The site on this target, a HIT family hydrolase from Cyanobacteriota, posed a mixed chemical problem. Flexible, positively charged lysines and arginines lay among glutamines and hydrophobic side chains, spread over strands and loops. Covering such a surface means burying its nonpolar parts while compensating polar groups for the water they lose.

Target sequence: MELKQPIYRGGNQFIAKPNEVKTDPKTDFVKPTNGISVHLDPNKVRRFGGAYKIIYLPDTLKIIQRGRDLQHYEIVPRAANLLTFRQFNEELRKIQVIEEE

Starting antibody Fv: VH: QVQLQESGPGLVKPSQTLSLTCSFSGFSLTDDTFAVGWIRQPSGKGLEWLAYINWEDVKNYNPSLKSRLTISKDTSKNQVSLKITSVTAADTAVYFCARVYFLSFDYWGQGTLVTVSS VL: DIQMTQSTSSLSASVGDRVTITCRASQRISKNLAWYQQKPGKAVKLLIYYASKLQSGVPSRFSGSGSGTDYTLTISSLQQEDFATYFCQQSRDLPWTFGQGTKLEIK

Predicted starting complex, target first:
Amino acid sequence: MELKQPIYRGGNQFIAKPNEVKTDPKTDFVKPTNGISVHLDPNKVRRFGGAYKIIYLPDTLKIIQRGRDLQHYEIVPRAANLLTFRQFNEELRKIQVIEEE
Amino acid sequence: QVQLQESGPGLVKPSQTLSLTCSFSGFSLTDDTFAVGWIRQPSGKGLEWLAYINWEDVKNYNPSLKSRLTISKDTSKNQVSLKITSVTAADTAVYFCARVYFLSFDYWGQGTLVTVSS
Amino acid sequence: DIQMTQSTSSLSASVGDRVTITCRASQRISKNLAWYQQKPGKAVKLLIYYASKLQSGVPSRFSGSGSGTDYTLTISSLQQEDFATYFCQQSRDLPWTFGQGTKLEIK
């Protein structure tokens, strides 16, 4: 996936907690509406264990703008009915980063 | 192909409500990567951002127009609407809608002129 | 509110010239800046996003640079179709704001 500009995760752990996602209770598929947080401003996330710039994102994932902070984004499955919670975390582990500052 | 087109009343009397519609194709607000914004330009003057609405119905307004603005969407029709209440001559402008992607307006409509006059 | 200033309102140049248009923010915007081209009777066109990245379909003679508060748009060899008004826009903070524009007139 091509990233239009730098985007940052707080801390170098790309693991979704159950309360960060919404899943279909029958299938365990993760909905592409909620995921793990990233931010366009590295200073907003540094407090969570450093700012990590995303340099590679698997094609099974996408980044969506969510919430009232227009610089807040979330990493989610690319499509509905694509990844179970376990599979989503497996794809998150493929993300490559570099530490900012 | 991404296209946006504004439609509006052309002429509005002072104190009335201005209603604008943005009809678009080539993307949808069910696609959670995009939003739609409104921008206006008085004749021979600069551009002013007015409002924003995204796929999850989060709305943002320019505080200079405060409570006079209402933005809404009809996702099934690929339409976004803007209302401006209590208009004056200062609201005379060309009104644009545009797609928002990563905080830039990457595709614009051609604009529609609205004149506020008795 | 972040104010965007384009100190030159009008600029005359000849075809083939290198043209630079400047934009200054009232505070640091961390490259959250876009450049747009406006021609009469046509839709506004995004040229540059994130200060320096070229939008798809835009000729490579357009480039952007800058950081902090100071940003520039450069046209390396002006063409007749580049006669237009150019404006910058910051996306760091709401309300999003635009520069007043620079009208490029061909001699």

All complex structures were predicted, and effects on binding were inferred from their computed interface scores rather than measured. Numbering runs sequentially along each chain, not by an antibody scheme. Binder residues are marked heavy or light, and all others belong to the target. Each candidate was built on and compared with the reference, the best design so far, which was initially the starting Fv.

## Candidate 1

Heavy Y52->S and heavy F102->S removed two aromatic rings. The tyrosine, in CDR-H2, had hydrogen-bonded to target Q65 and rested against L70, while the phenylalanine, in CDR-H3, had contacted K4 and Y73. The predicted effect was strongly negative, and no reliable pose emerged. Serine was probably too small to replace the packing at one or both sites.

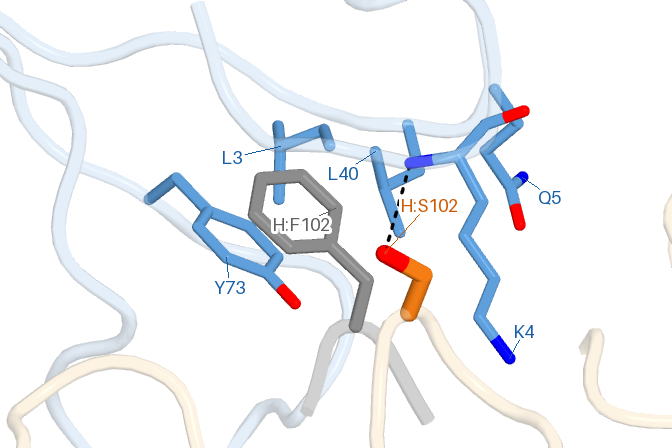
Heavy F102->S near target K4, L40 and Y73, with the old side chain gray, the new one orange and target residues blue. Throughout, dashed lines are the polar contacts of just the one model drawn; the text counts only contacts that most of the models share.

## Candidate 2

Heavy D32->N, N54->I and L103->V came with light Y50->F. Heavy D32 had formed a salt bridge with target K62 and touched I64, heavy N54 had hydrogen-bonded to Q65, and heavy L103 had met L40 and L70. Light Y50 had covered Q5 and P6. The candidate ranked far worse, with its placement uncertain. Isoleucine's side chain cannot hydrogen-bond to Q65, one possible cause among several.

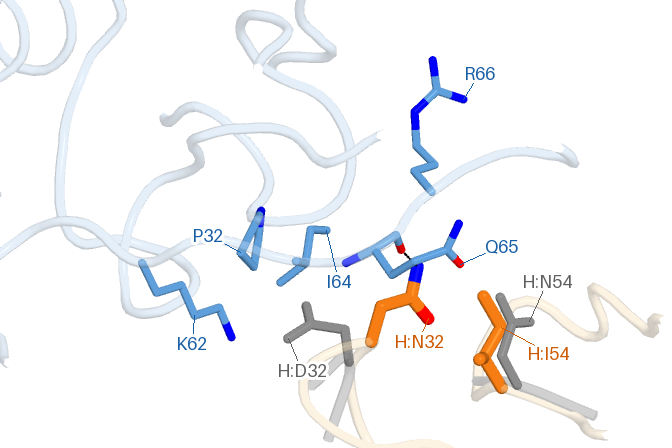
Heavy D32->N and N54->I beside target K62, I64 and Q65.

## Candidate 3

Heavy E56->S changed a CDR-H2 glutamate that lay along target R66, paired with its charge and hydrogen-bonded to the G67 backbone. Heavy F102->Q replaced the ring against K4 and Y73. The calculation strongly disfavored the pair and gave no dependable complex. Losing the salt bridge, the aromatic packing or both could explain this.

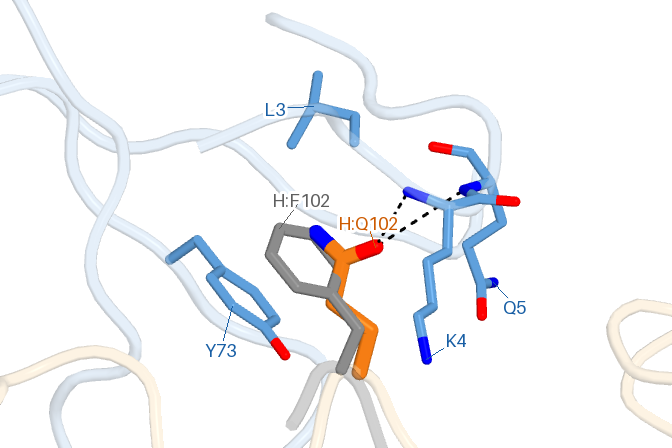
Heavy F102->Q with target L3, K4, Q5 and Y73.

## Candidate 4

Light L94->T and W96->Y altered two CDR-L3 residues that both pressed against target L70. Predicted binding was greatly reduced, and the new contacts could not be assigned. Smaller, more polar side chains may have sheltered that leucine less well.

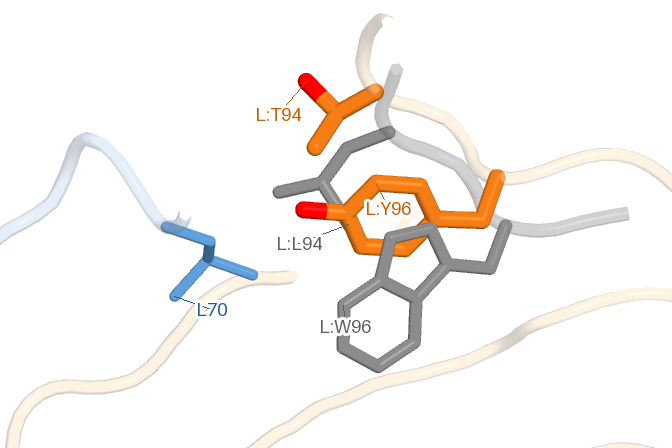
Light L94->T and W96->Y around target L70.

## Candidate 5

Heavy F102->I put a branched side chain in place of the ring on target K4 and Y73, and light R92->H replaced the CDR-L3 salt-bridge partner of D41. The result was inferior by the score and lacked a trustworthy pose. Hydrophobicity alone may not have substituted for a flat ring, although the histidine could also have contributed.

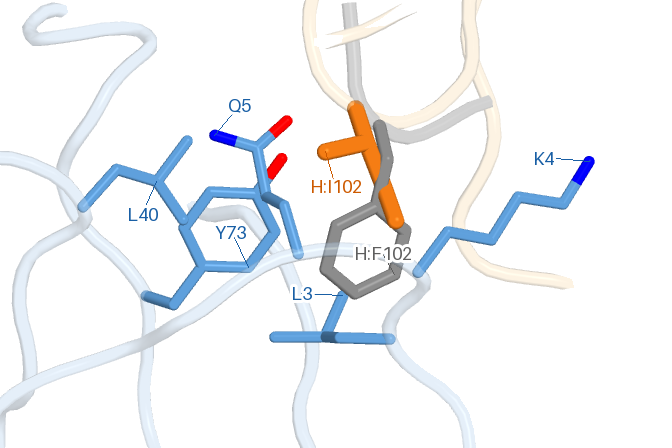
Heavy F102->I among target K4, Q5, L40 and Y73.

## Candidate 6

Heavy T33->V changed a CDR-H1 residue that grazed target I63, while light Y50->I changed the CDR-L2 ring lying on Q5 and P6. This combination ranked far worse and could not be placed with confidence. Aromatic rings often stack well on proline, so lost packing at P6 was a plausible cause.

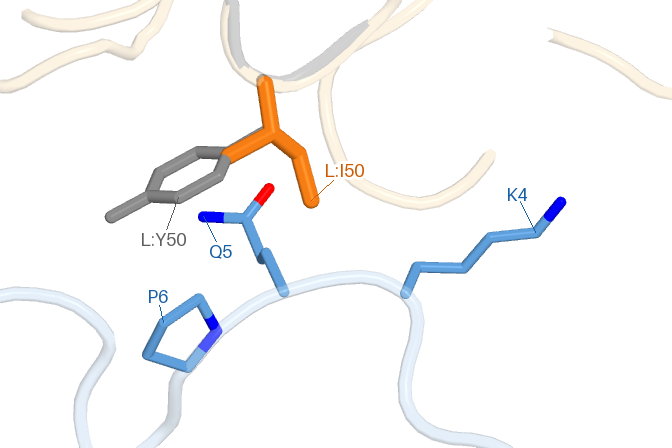
Light Y50->I, overlaid on the reference pose, beside target K4, Q5 and P6.

## Candidate 7

Heavy T30->D and Y101->E were combined with light R92->Q and W96->F. Heavy T30 had no lasting contact, heavy Y101 leaned on target K4, light R92 paired with D41, and light W96 touched L70. Predicted binding was essentially unchanged, and the starting Fv remained the reference.

Heavy E101 formed a salt bridge with K4, light F96 still met L70, light Q92 only brushed Q71, and heavy D30 found no steady partner. The new salt bridge may have offset the lost one, or neither may have mattered much.

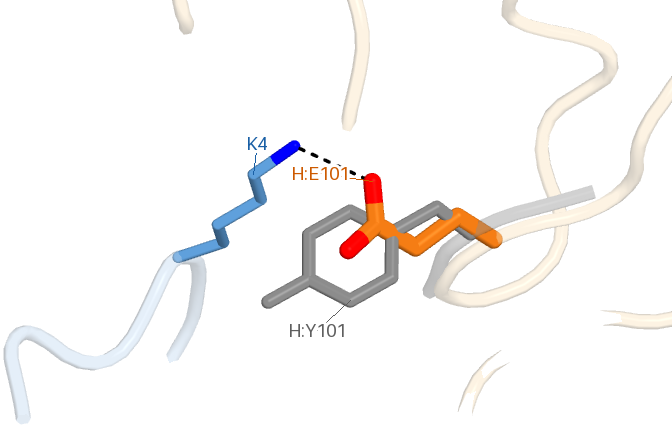
Heavy Y101->E next to target K4.

## Candidate 8

Heavy E56->S, Y101->E and F102->Q were joined by light Q55->R. Heavy E56 had engaged target R66 and G67, both heavy-chain rings had flanked K4, with heavy F102 also reaching Y73, and light Q55 had skimmed K4. The set was far inferior by the score, with no credible pose. It included both mutations of candidate 3, which probably sufficed to explain the loss.

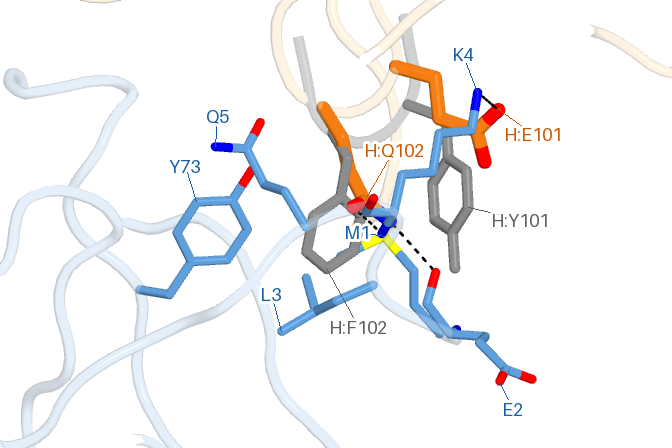
Heavy Y101->E and F102->Q near target M1 through Q5 and Y73.

## Candidate 9

Heavy D32->H replaced the CDR-H1 acid touching target K62 and I64, and heavy F102->D replaced the ring touching K4 and Y73. A large negative effect was predicted, and the geometry stayed unresolved. Even near a lysine, aspartate may have been too costly to dehydrate in the ring's place, though its effect was not separable from the histidine's.

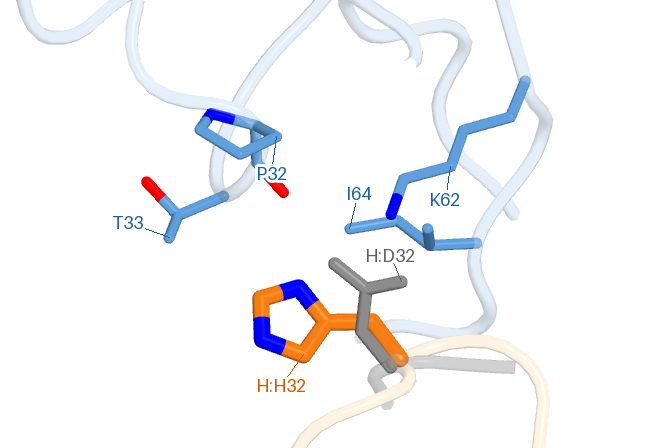
Heavy D32->H with target P32, T33, K62 and I64.

## Candidate 10

Heavy W55->E accompanied light Y50->S. The CDR-H2 tryptophan had covered target T33 and I64 and hydrogen-bonded to the Q65 backbone, while the tyrosine had covered Q5 and P6. The pair was heavily disfavored by the calculation, leaving no reliable contacts to inspect. Both mutations removed broad surfaces that smaller polar residues were unlikely to replace.

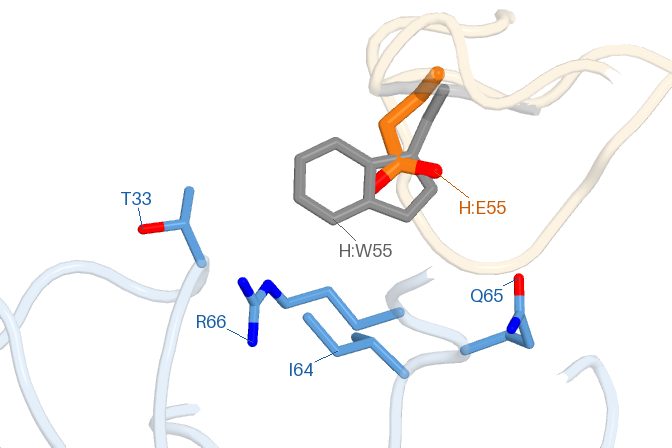
Heavy W55->E, overlaid on the reference pose, with target T33, I64, Q65 and R66.

## Candidate 11

Heavy Y52->H, E56->Y and N60->D in CDR-H2 came with light Y49->W in the framework. Heavy Y52 had contacted target Q65 and L70, heavy E56 had held R66 and G67, heavy N60 had grazed R68 and L70, and light Y49 had bordered K4. Predicted binding was sharply reduced, and no convincing arrangement appeared. Removing the charge opposite R66 was one plausible cause, and crowding by larger rings another.

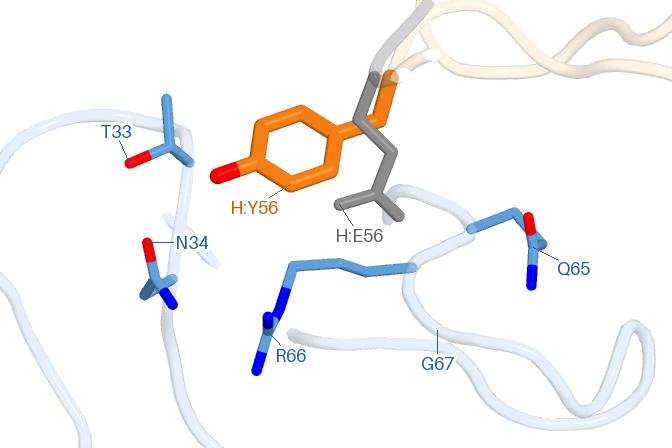
Heavy E56->Y beside target Q65, R66 and G67.

## Candidate 12

Heavy A35->N changed a CDR-H1 residue with no steady target contact, and heavy V58->T changed a CDR-H2 residue lying against G67 and R68. The candidate ranked better and became the reference, carrying both mutations forward.

Heavy N35 just reached Q65, heavy T58 kept the valine's contacts, and heavy F102 gained packing against L40. Threonine preserves valine's branched shape while adding a hydroxyl, which may have suited this polar loop. These small contact changes did not clearly explain the gain.

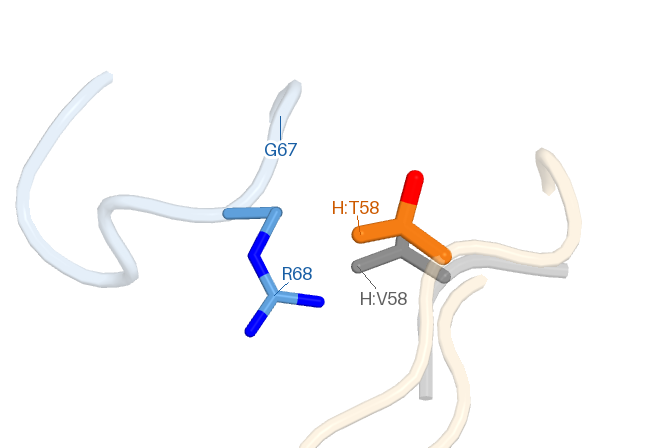
Heavy V58->T against target G67 and R68.

## Candidate 13

Heavy D31->P and V36->L altered CDR-H1 residues without persistent target contacts. Light K53->R and Q55->E altered CDR-L2 residues at the fringe of target K4. Predicted binding improved, and all four entered the reference.

Light R53 hydrogen-bonded to the K4 backbone, and light E55 formed a salt bridge with its side chain. Heavy P31 settled against target T33 and I64, and its backbone hydrogen-bonded to K62. Heavy D32 lost its K62 salt bridge but gained a backbone-to-backbone hydrogen bond with Q65, while heavy T33 packed against Y73. Charge pairing at K4 and a proline-stiffened loop against the target strand could each have helped.

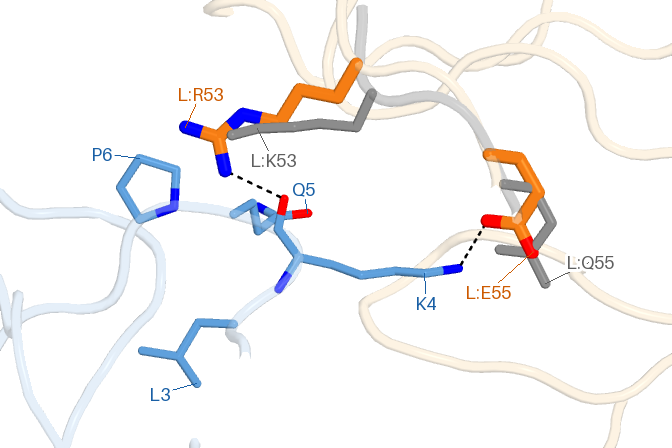
Light K53->R and Q55->E near target L3, K4, Q5 and P6.

## Candidate 14

Heavy P31->L, Y101->W and L103->W were made with light Y49->W. The proline had contacted target T33, K62 and I64, both tyrosines had flanked K4, and the leucine had touched L40 and L70. The predicted effect was strongly negative, with no dependable pose. The tryptophans may have overfilled the interface, or losing proline may have loosened CDR-H1.

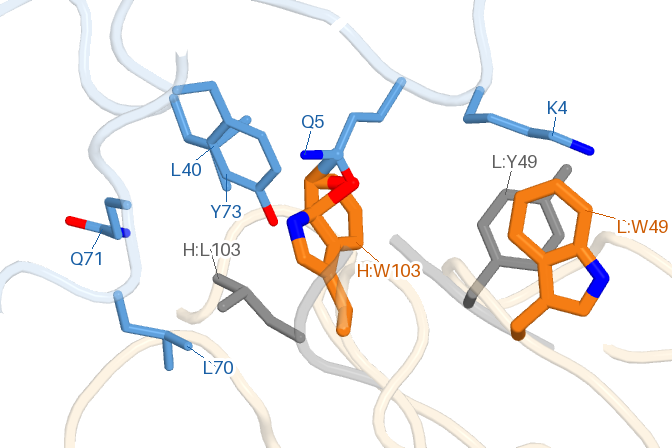
Heavy L103->W and light Y49->W with target K4, L40, L70 and Y73.

## Candidate 15

Heavy Y52->R replaced the tyrosine contacting target Q65 and L70, and light R92->Q replaced the arginine paired with D41. The calculation favored this candidate, which became the reference.

Heavy R52 kept both of the tyrosine's contacts and added a hydrogen bond to the G67 backbone. Light Q92 lacked the salt bridge but hydrogen-bonded to Q71 through its own backbone. Heavy N60 gained a hydrogen bond to the R68 backbone, and heavy L103 shifted from L70 to Q71. Arginine probably suited the loop by combining a nonpolar stem with far-reaching donors, though neither mutation was tested alone.

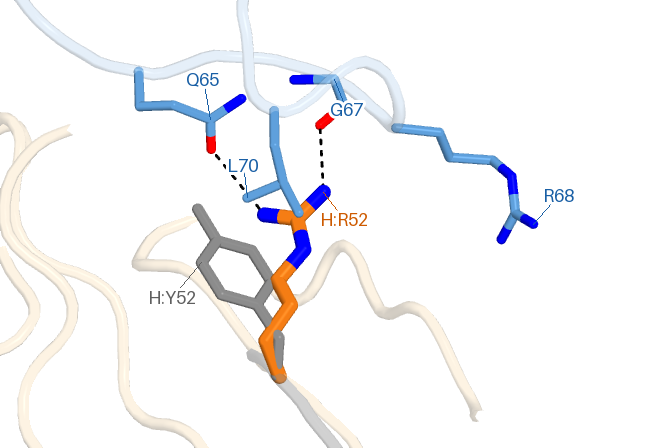
Heavy Y52->R among target Q65, G67, R68 and L70.

## Candidate 16

Heavy N60->G removed the side chain bonded to the target R68 backbone, and heavy F102->N replaced the ring on K4 and Y73. The pair was inferior by the score and was not kept.

Heavy G60 made no steady contact, while heavy N102 touched K4 and Q5 and hydrogen-bonded to Q5, but no longer met Y73. Heavy R52 traded its Q65 bond for one to the R68 backbone, heavy N35 bonded to Q65, heavy L103 regained L70, and heavy T33 lost I63. The new contacts apparently did not repay those lost.

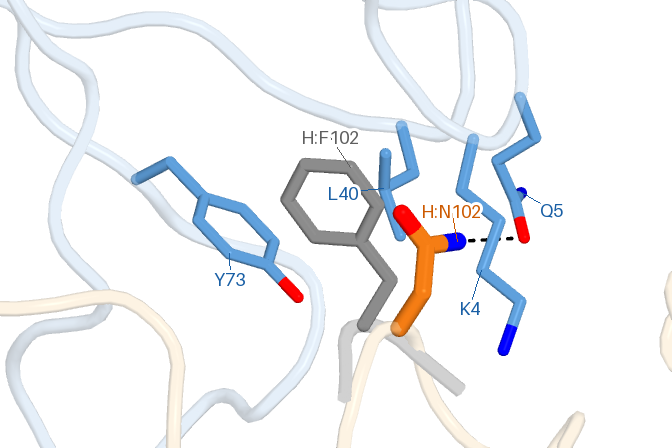
Heavy F102->N with target K4, Q5, L40 and Y73.

## The resulting design

Candidate 15 was the best overall, ranking far better than the start with a confidently predicted interface. It carried heavy D31->P, A35->N, V36->L, Y52->R and V58->T, plus light K53->R, Q55->E and R92->Q.

Final sequence: VH: QVQLQESGPGLVKPSQTLSLTCSFSGFSLTPDTFNLGWIRQPSGKGLEWLARINWEDTKNYNPSLKSRLTISKDTSKNQVSLKITSVTAADTAVYFCARVYFLSFDYWGQGTLVTVSS VL: DIQMTQSTSSLSASVGDRVTITCRASQRISKNLAWYQQKPGKAVKLLIYYASRLESGVPSRFSGSGSGTDYTLTISSLQQEDFATYFCQQSQDLPWTFGQGTKLEIK

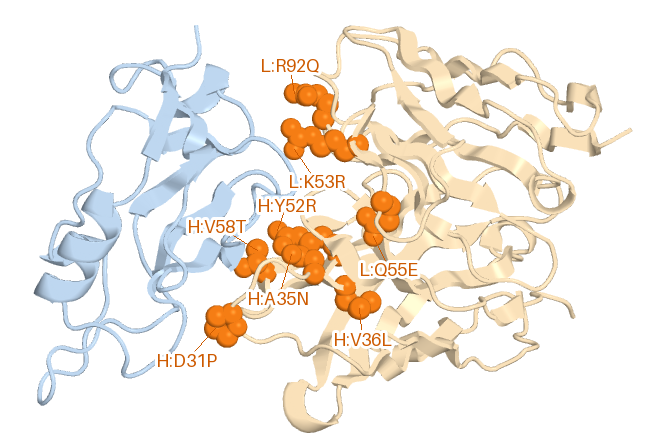
The whole final complex, with the target pale blue, the binder pale orange and side chains that differ from the start as orange spheres.

## What the predictions favored

Along target K62 to R68, the predictions favored backbone hydrogen bonds backed by close packing. The preferred design placed heavy P31 and the broad ring of heavy W55 over I64, an acid at heavy 56 opposite R66, and a small branched residue at heavy 58. Heavy R52, N54 and N60 supplied hydrogen-bonding side chains.

Around target K4, the favored arrangement combined the rings of heavy Y101, heavy F102 and light Y49 with an acid at light 55 and a donor at light 53, while light Y50 covered Q5 and P6. Hydrophobic light L94 and W96 sheltered L70, and heavy L103 met L40. Glutamate at heavy 101 and phenylalanine at light 96 appeared tolerable, and the salt bridges to K62 and D41 were dispensable when other contacts formed.

Because mutations always came in groups, preferences at single positions remained inferences. Every candidate that replaced heavy F102, heavy E56 or light Y50 ranked worse. The predictions also argued against shrinking the interface rings to small polar residues, and against crowding in several tryptophans at once.